The target is the NFACT RNA-binding domain-containing protein from Coccolithovirus.

Target sequence: MRTYTLESNNKVYVGQNARDNEEMVLFFNEFDALWFHIEDESGPHVIVESASATDIKEASRYARGNHIGKCTVMYCNIRELSKNHKCAVGEFITPENYNTVTLKK

Starting nanobody, numbered sequentially along the chain: QVQLVETGGGLVQPGGSLRLSCAASGFTLDDGFEGWARQVPGKGLEWVSRIAEDGIKYYQDSVKGRFTISRDNAKSTVYLQMNSLKPEDTAVYYCAKLLLDNDVWEILWGQGTQVTVSS

Here is the predicted structure of the unmutated complex.
């Protein structure tokens, strides 16, 4: 898990691999936080505690990972994620009504 | 029955030290995830420290250099050594452990222990 500071001084946490993503998301699931992940691709899981509207776009950029070009990033309250026995390590079930941010480049 | 029990909380003066213990009962610790969170009265839950599965330790910035997380798998116990305590460290402290139950990963929380830092 890597930690970065947003312009608001809020912290953003970025998973480094599948196991790190899993431990991080399961631990933070009890907190009031937003979860971010690139849509339809493998990538880092990103968590922001107490996110403001201005934090959402800045935090979504960390979820792009190594993707080049335009992409869509999902976000939702971390409490809305679920996991069952079919999920691989670091894999979670997203809610039907998640939010998105479109990133250019 | 499976549970986590925190002990070692109490009243301490600013600048003092406490060592919290989190004992596992009804299961054995492994090299999996363990962590600590706290709840300040009238505020939400915030993370304090965790040990990742690979053994790397993480700390919230406000406690870095003052708190140390450790575990002893032989005793099925996780510790939080808290040094240079400040009034803002006053909270209920909870320990957490990641469990695999019926092929589903779940997090188990303890009941909490009160830490009060006051003159």
């Amino acid at each position: 898990m890597r930690t970065y500071t947003l312009e608001s001084n809020n912290k953003v946490y970025v998973g480094q691999n599948a196991r790190d993503n899993e431990e991080m998301v399961l631990f933070f699931n009890e907190f009031d936080a937003l979860w971010f992940h690139i849509e339809d691709e493998s990538g880092p899981h990103v968590i922001v505690e107490s996110a403001s509207a201005t934090d959402i776009k800045e935090a979504s950029r960390y979820a792009r990972g190594n993707h080049i070009g335009k992409c869509t990033v999902m976000y939702c309250n971390i409490r809305e994620l679920s996991k069952n026995h079919k999920c691989a390590v670091g894999e979670f079930i997203t809610p039907e009504n998640y939010n998105t941010v479109t990133l250019k480049k | 029955q499976v549970q986590l029990v925190e002990t070692g909380g109490g009243l301490v003066q600013p600048g003092g030290s406490l060592r919290l213990s989190c004992a596992a009962s009804g299961f054995t610790l492994d090299d999996g995830f363990e962590g600590w969170a706290r709840q300040v009265p009238g505020k939400g839950l915030e993370w304090v420290s965790r040990i990742a599965e690979d053994g790397i330790k993480y700390y919230q910035d406000s406690v870095k250099g003052r708190f140390t997380i450790s575990r002893d798998n032989a005793k099925s116990t996780v510790y939080l050594q808290m040094n240079s305590l400040k009034p803002e460290d006053t909270a209920v402290y909870y320990c957490a452990k990641l469990l695999l139950d019926n092929d589903v990963w779940e997090i188990l929380w303890g009941q909490g222990t009160q830490v009060t830092v006051s003159s």

Every structure here is predicted, and whether a swap strengthens binding, weakens it or leaves it alone is computed rather than measured.

## Candidate 1: R50->S and E53->L

Making R50->S and E53->L together in the binder's CDR2 loop gives a candidate that ranks worse than the start. Originally, R50 forms salt bridges with target D20 and E23 and lies against F27, while binder E53 touches target R19 and has a backbone hydrogen bond with E23. The variant has no reliable predicted pose. Losing both charges may be responsible, but neither swap can be singled out. The start remains the baseline.

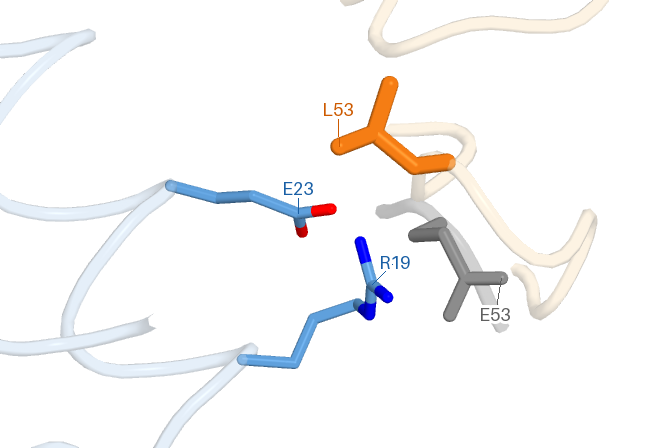
E53->L near target R19 and E23, with the old side chain in gray, the new one in orange and target residues in blue. Throughout, dashed lines are the polar contacts of just the one model drawn; a bond that most other predictions lack is treated as absent in the text.

## Candidate 2: A52->G and D103->Q

A52->G in CDR2 and D103->Q in CDR3 are together computed to be favorable. Position 52 only grazes target E23 either way, but the longer, neutral Q103 settles against target H85, which aspartate hardly reaches. Elsewhere, binder R50 picks up target M24 and binder W105 picks up L26, while binder I107 and W109 leave target F27. The gain could come from either swap, and both enter the baseline.

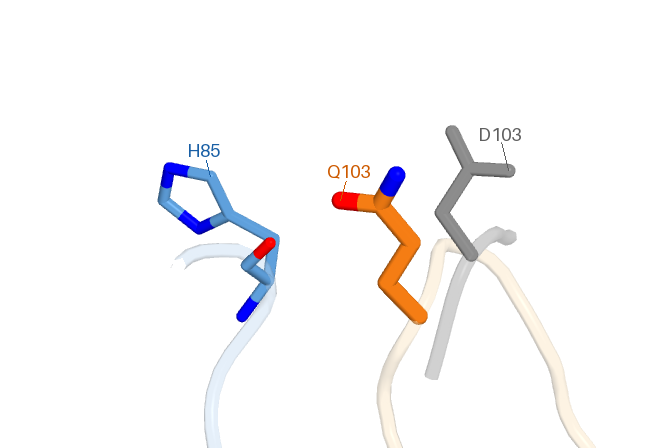
D103->Q beside target H85.

## Candidate 3: R50->H

With R50->H, the design ranks about the same. Histidine gives up arginine's salt bridges to target D20 and E23 and its packing against M24 and F27, touching M1 instead. New contacts may compensate, as binder A96 and I107 meet target F27 and binder L98 meets E23. The salt bridges appear dispensable, though the baseline keeps arginine.

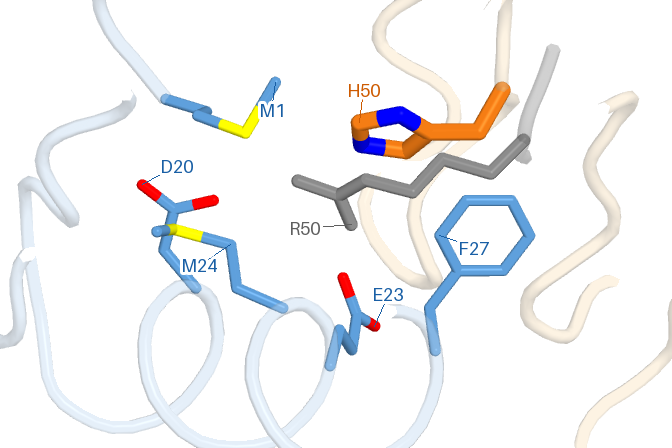
R50->H among target M1, D20, E23, M24 and F27.

## Candidate 4: G52->L

G52->L ranks far worse and is dropped. The glycine just brushes target E23, and with leucine the binder cannot be placed confidently. A branched side chain may not fit so near the target helix, or it may distort CDR2.

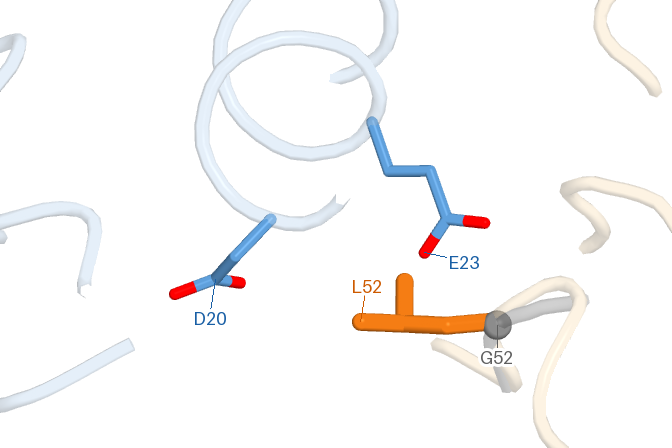
G52->L laid onto the baseline pose, with target D20 and E23.

## Candidate 5: W105->Q

In CDR3, W105->Q is computed to be strongly unfavorable. Tryptophan rests against target L26 and K83, whereas the glutamine variant finds no dependable pose. A flexible polar side chain probably cannot replace a broad ring against leucine and the hydrocarbon stem of lysine. W105 stays.

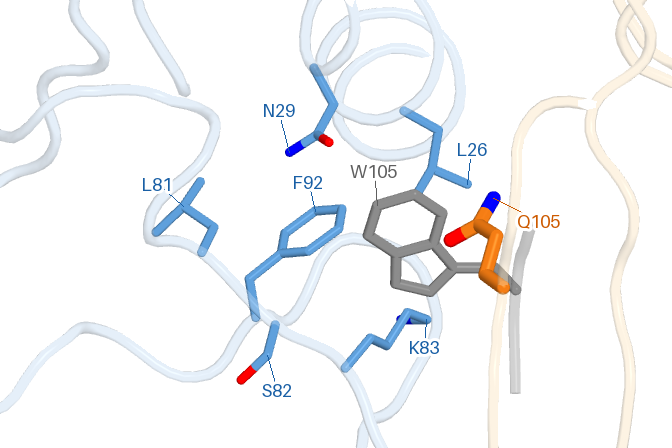
W105->Q laid onto the baseline pose, with target residues including L26, S82 and K83.

## Candidate 6: W105->Y

At the same position, W105->Y ranks roughly level with the baseline. Tyrosine preserves the packing against target L26 and K83, and binder R50 adds a contact with target M1. Set beside the glutamine result, this suggests that an aromatic face matters more than which ring supplies it. The baseline is unchanged.

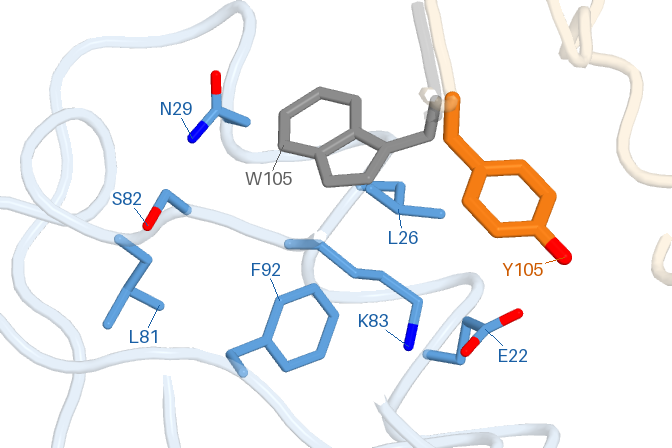
W105->Y with target residues including E22, L26 and K83.

## Candidate 7: E53->Q

The CDR2 swap E53->Q ranks far worse. In the baseline, E53 makes a salt bridge with target R19 and a backbone hydrogen bond with target E23, despite sitting near that residue's negative charge. Glutamine has nearly the same shape without the charge, yet yields no convincing complex. The attraction to R19 seems to outweigh any repulsion from E23, and glutamate is retained.

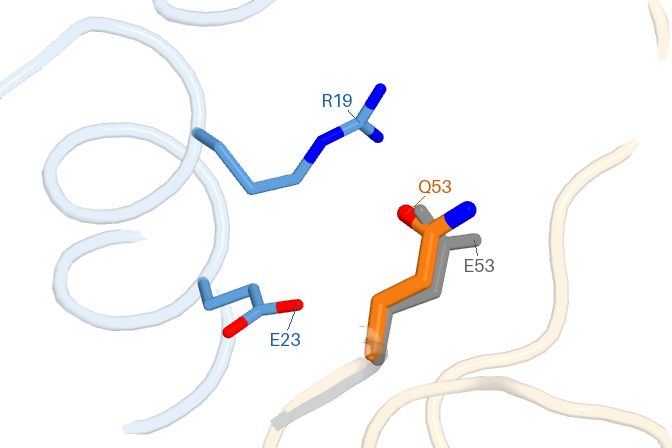
E53->Q laid onto the baseline pose, with target R19 and E23.

## Candidate 8: R50->L and G52->Y

Pairing R50->L with G52->Y is computed to be highly unfavorable, and neither is kept. Leucine cannot reproduce arginine's salt bridges to target D20 and E23, and tyrosine puts a large ring where glycine skims E23. The resulting pose is uncertain. Given candidate 4, bulk at position 52 could be enough, although the two effects are not separated.

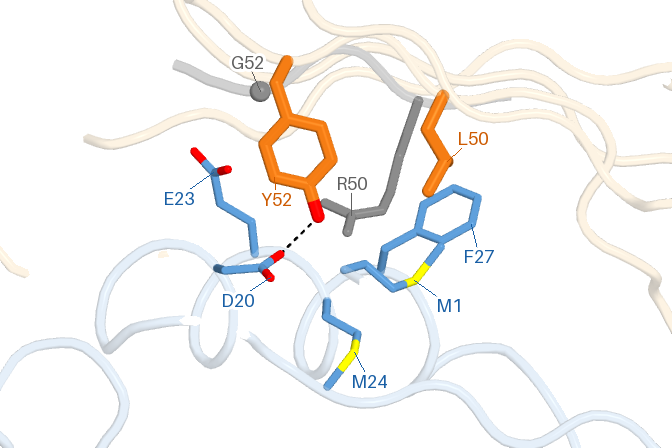
R50->L and G52->Y with target M1, D20, E23, M24 and F27.

## Candidate 9: Y58->L

Also in CDR2, Y58->L ranks much worse. Tyrosine lies against target M1 and hydrogen bonds to its backbone, while the leucine variant lacks a trustworthy pose. Leucine is hydrophobic but has neither the ring nor the hydroxyl, and either loss could matter. The baseline keeps Y58.

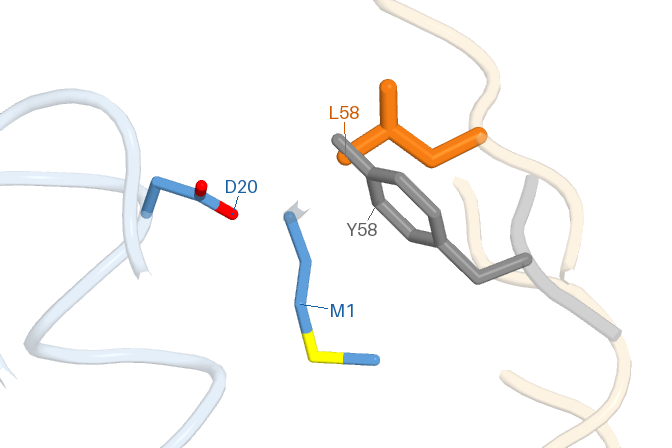
Y58->L near target M1 and D20.

## Candidate 10: G52->H

The candidate carrying G52->H ranks far worse and is set aside. Glycine's glancing contact with target E23 gives way to a complex too uncertain to interpret. Since polar histidine fares as poorly as nonpolar leucine, size or backbone flexibility looks more important here than polarity.

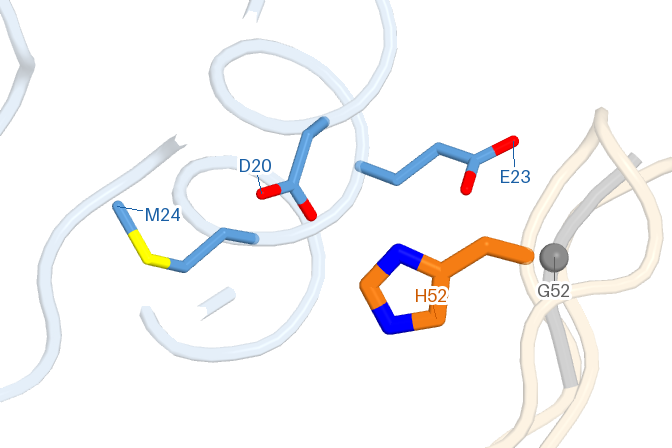
G52->H laid onto the baseline pose, with target D20, E23 and M24.

## Candidate 11: F33->W

In CDR1, F33->W ranks better and joins the baseline. Phenylalanine covers target E23 and F27, and the larger tryptophan keeps both while reaching L26. Wider coverage of this helix plausibly explains the gain. Hydrogen bonds also appear from binder W47 to target E49 and from binder Q103 to target K83, although binder R50 loses its salt bridge to D20 and its contact with M24.

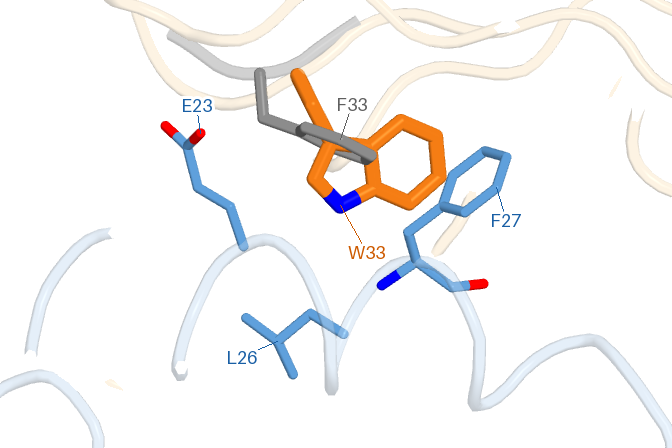
F33->W against target E23, L26 and F27.

## Candidate 12: I56->S

I56->S, in CDR2, is computed to be favorable and is carried forward. Neither the hydrophobic isoleucine nor the small polar serine touches the target consistently, so the contacts do not explain the improvement.

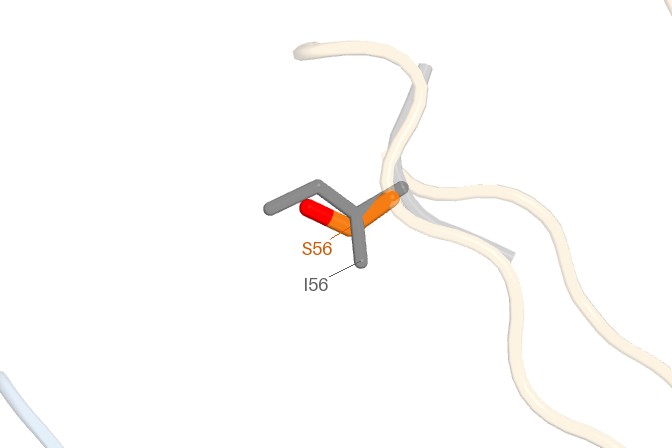
I56->S, with no target residue close enough to draw.

## Candidate 13: I107->L

With I107->L in CDR3, the design ranks far worse. Isoleucine now sits against target E30, and its isomer leucine leaves the binder without a well-defined placement. That contact alone hardly explains so large a drop, though branching next to the backbone may help shape the loop. I107 remains.

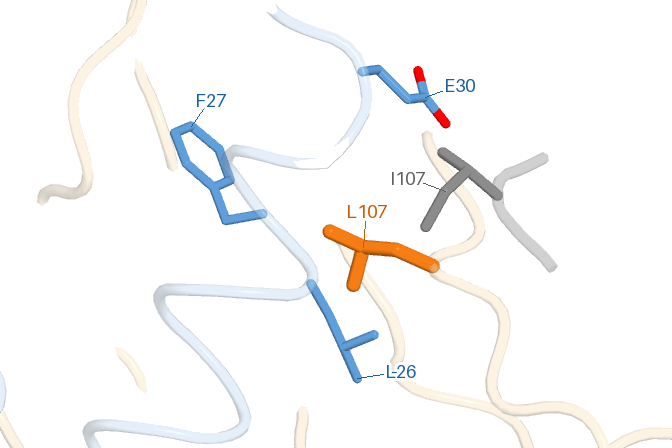
I107->L near target L26, F27 and E30.

## Candidate 14: Y58->R and L98->N

Together, Y58->R in CDR2 and L98->N in CDR3 are computed to be strongly unfavorable. They replace the tyrosine that holds target M1 with a flexible cation, and the leucine that meets target L26 with a polar amide. No reliable pose emerges. Either loss could be responsible, and the baseline takes neither swap.

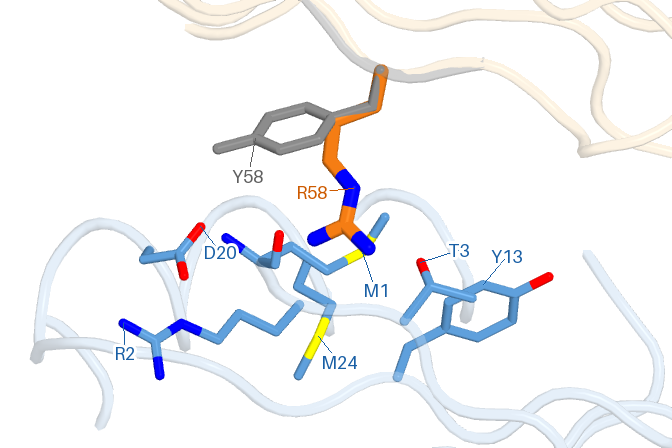
Y58->R laid onto the baseline pose, with target residues including M1, Y13 and D20.

## Candidate 15: W33->Y

Back in CDR1, W33->Y ranks much worse, so tryptophan stays. In the current baseline, W33 spans target E23, L26 and F27 and hydrogen bonds to the E23 backbone. The tyrosine variant cannot be positioned with confidence. Because phenylalanine is tolerated in earlier designs, a smaller ring is probably not the whole story, and the hydroxyl may sit poorly against the helix.

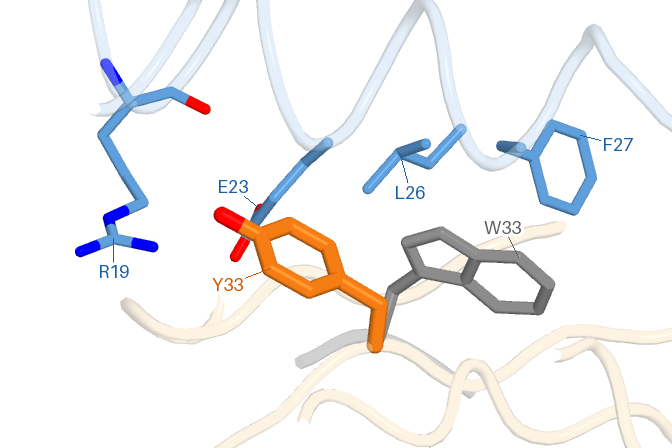
W33->Y laid onto the baseline pose, with target R19, E23, L26 and F27.

## Candidate 16: G52->L

Applied to the baseline that now carries W33 and S56, G52->L again ranks far worse and is not kept. Glycine still only skims target E23, and leucine again gives no credible pose. The intervening swaps apparently make this spot no more tolerant of bulk.

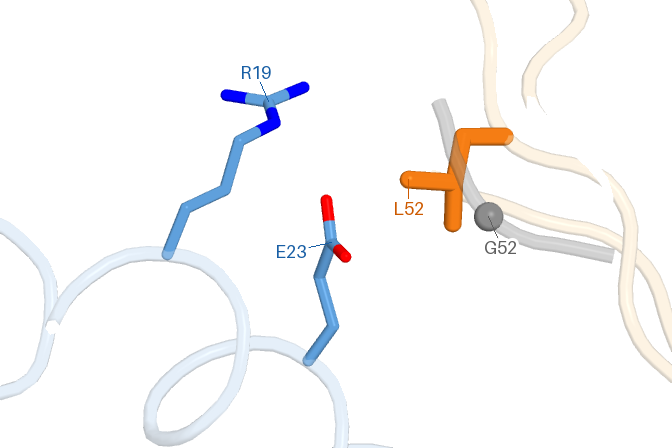
G52->L near target R19 and E23.

## What this target wants

The best design is candidate 12, which carries F33->W, A52->G, I56->S and D103->Q. It ranks far better than the start, and its interface is predicted with moderate confidence.

Final sequence: QVQLVETGGGLVQPGGSLRLSCAASGFTLDDGWEGWARQVPGKGLEWVSRIGEDGSKYYQDSVKGRFTISRDNAKSTVYLQMNSLKPEDTAVYYCAKLLLDNQVWEILWGQGTQVTVSS

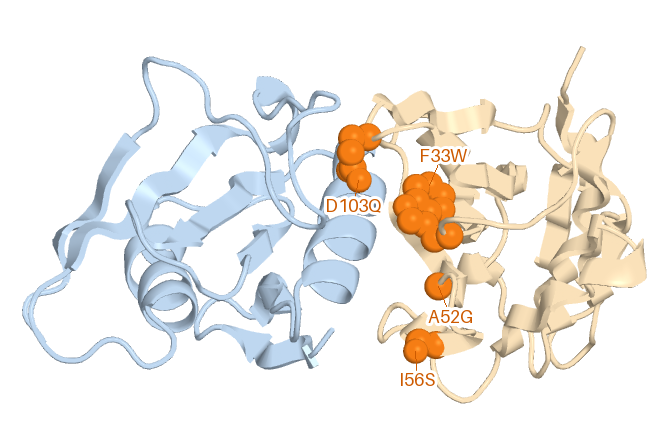
The whole final complex, with the target in pale blue, the binder in pale orange and side chains that differ from the start as orange spheres.

The predictions favor broad hydrophobic coverage of the target helix from E23 to F31. Tryptophan is the best residue tried at binder position 33, and position 105 accepts tryptophan or tyrosine against target L26 and K83. Binder L98 also covers L26, while binder I107 and W109 meet target E30. Framework residues A37, L45 and W47 gather around target F31, though no swap tests them.

Around that core, the modelled interface favors glutamate at binder position 53 facing target R19, and tyrosine at 58 holding target M1. Binder Q103 reaches target K83 and H85, and binder D61 pairs with target K11. The salt bridges of binder R50 look optional, since histidine ranks similarly and the final design lacks them. Serine is preferred to isoleucine at 56 for reasons that remain unclear.

For predicted binding, the changes to avoid in the binder are bulk at 52, loss of the charge at 53, loss of the aromatic ring at 58 or 105, tyrosine at 33 and leucine at 107.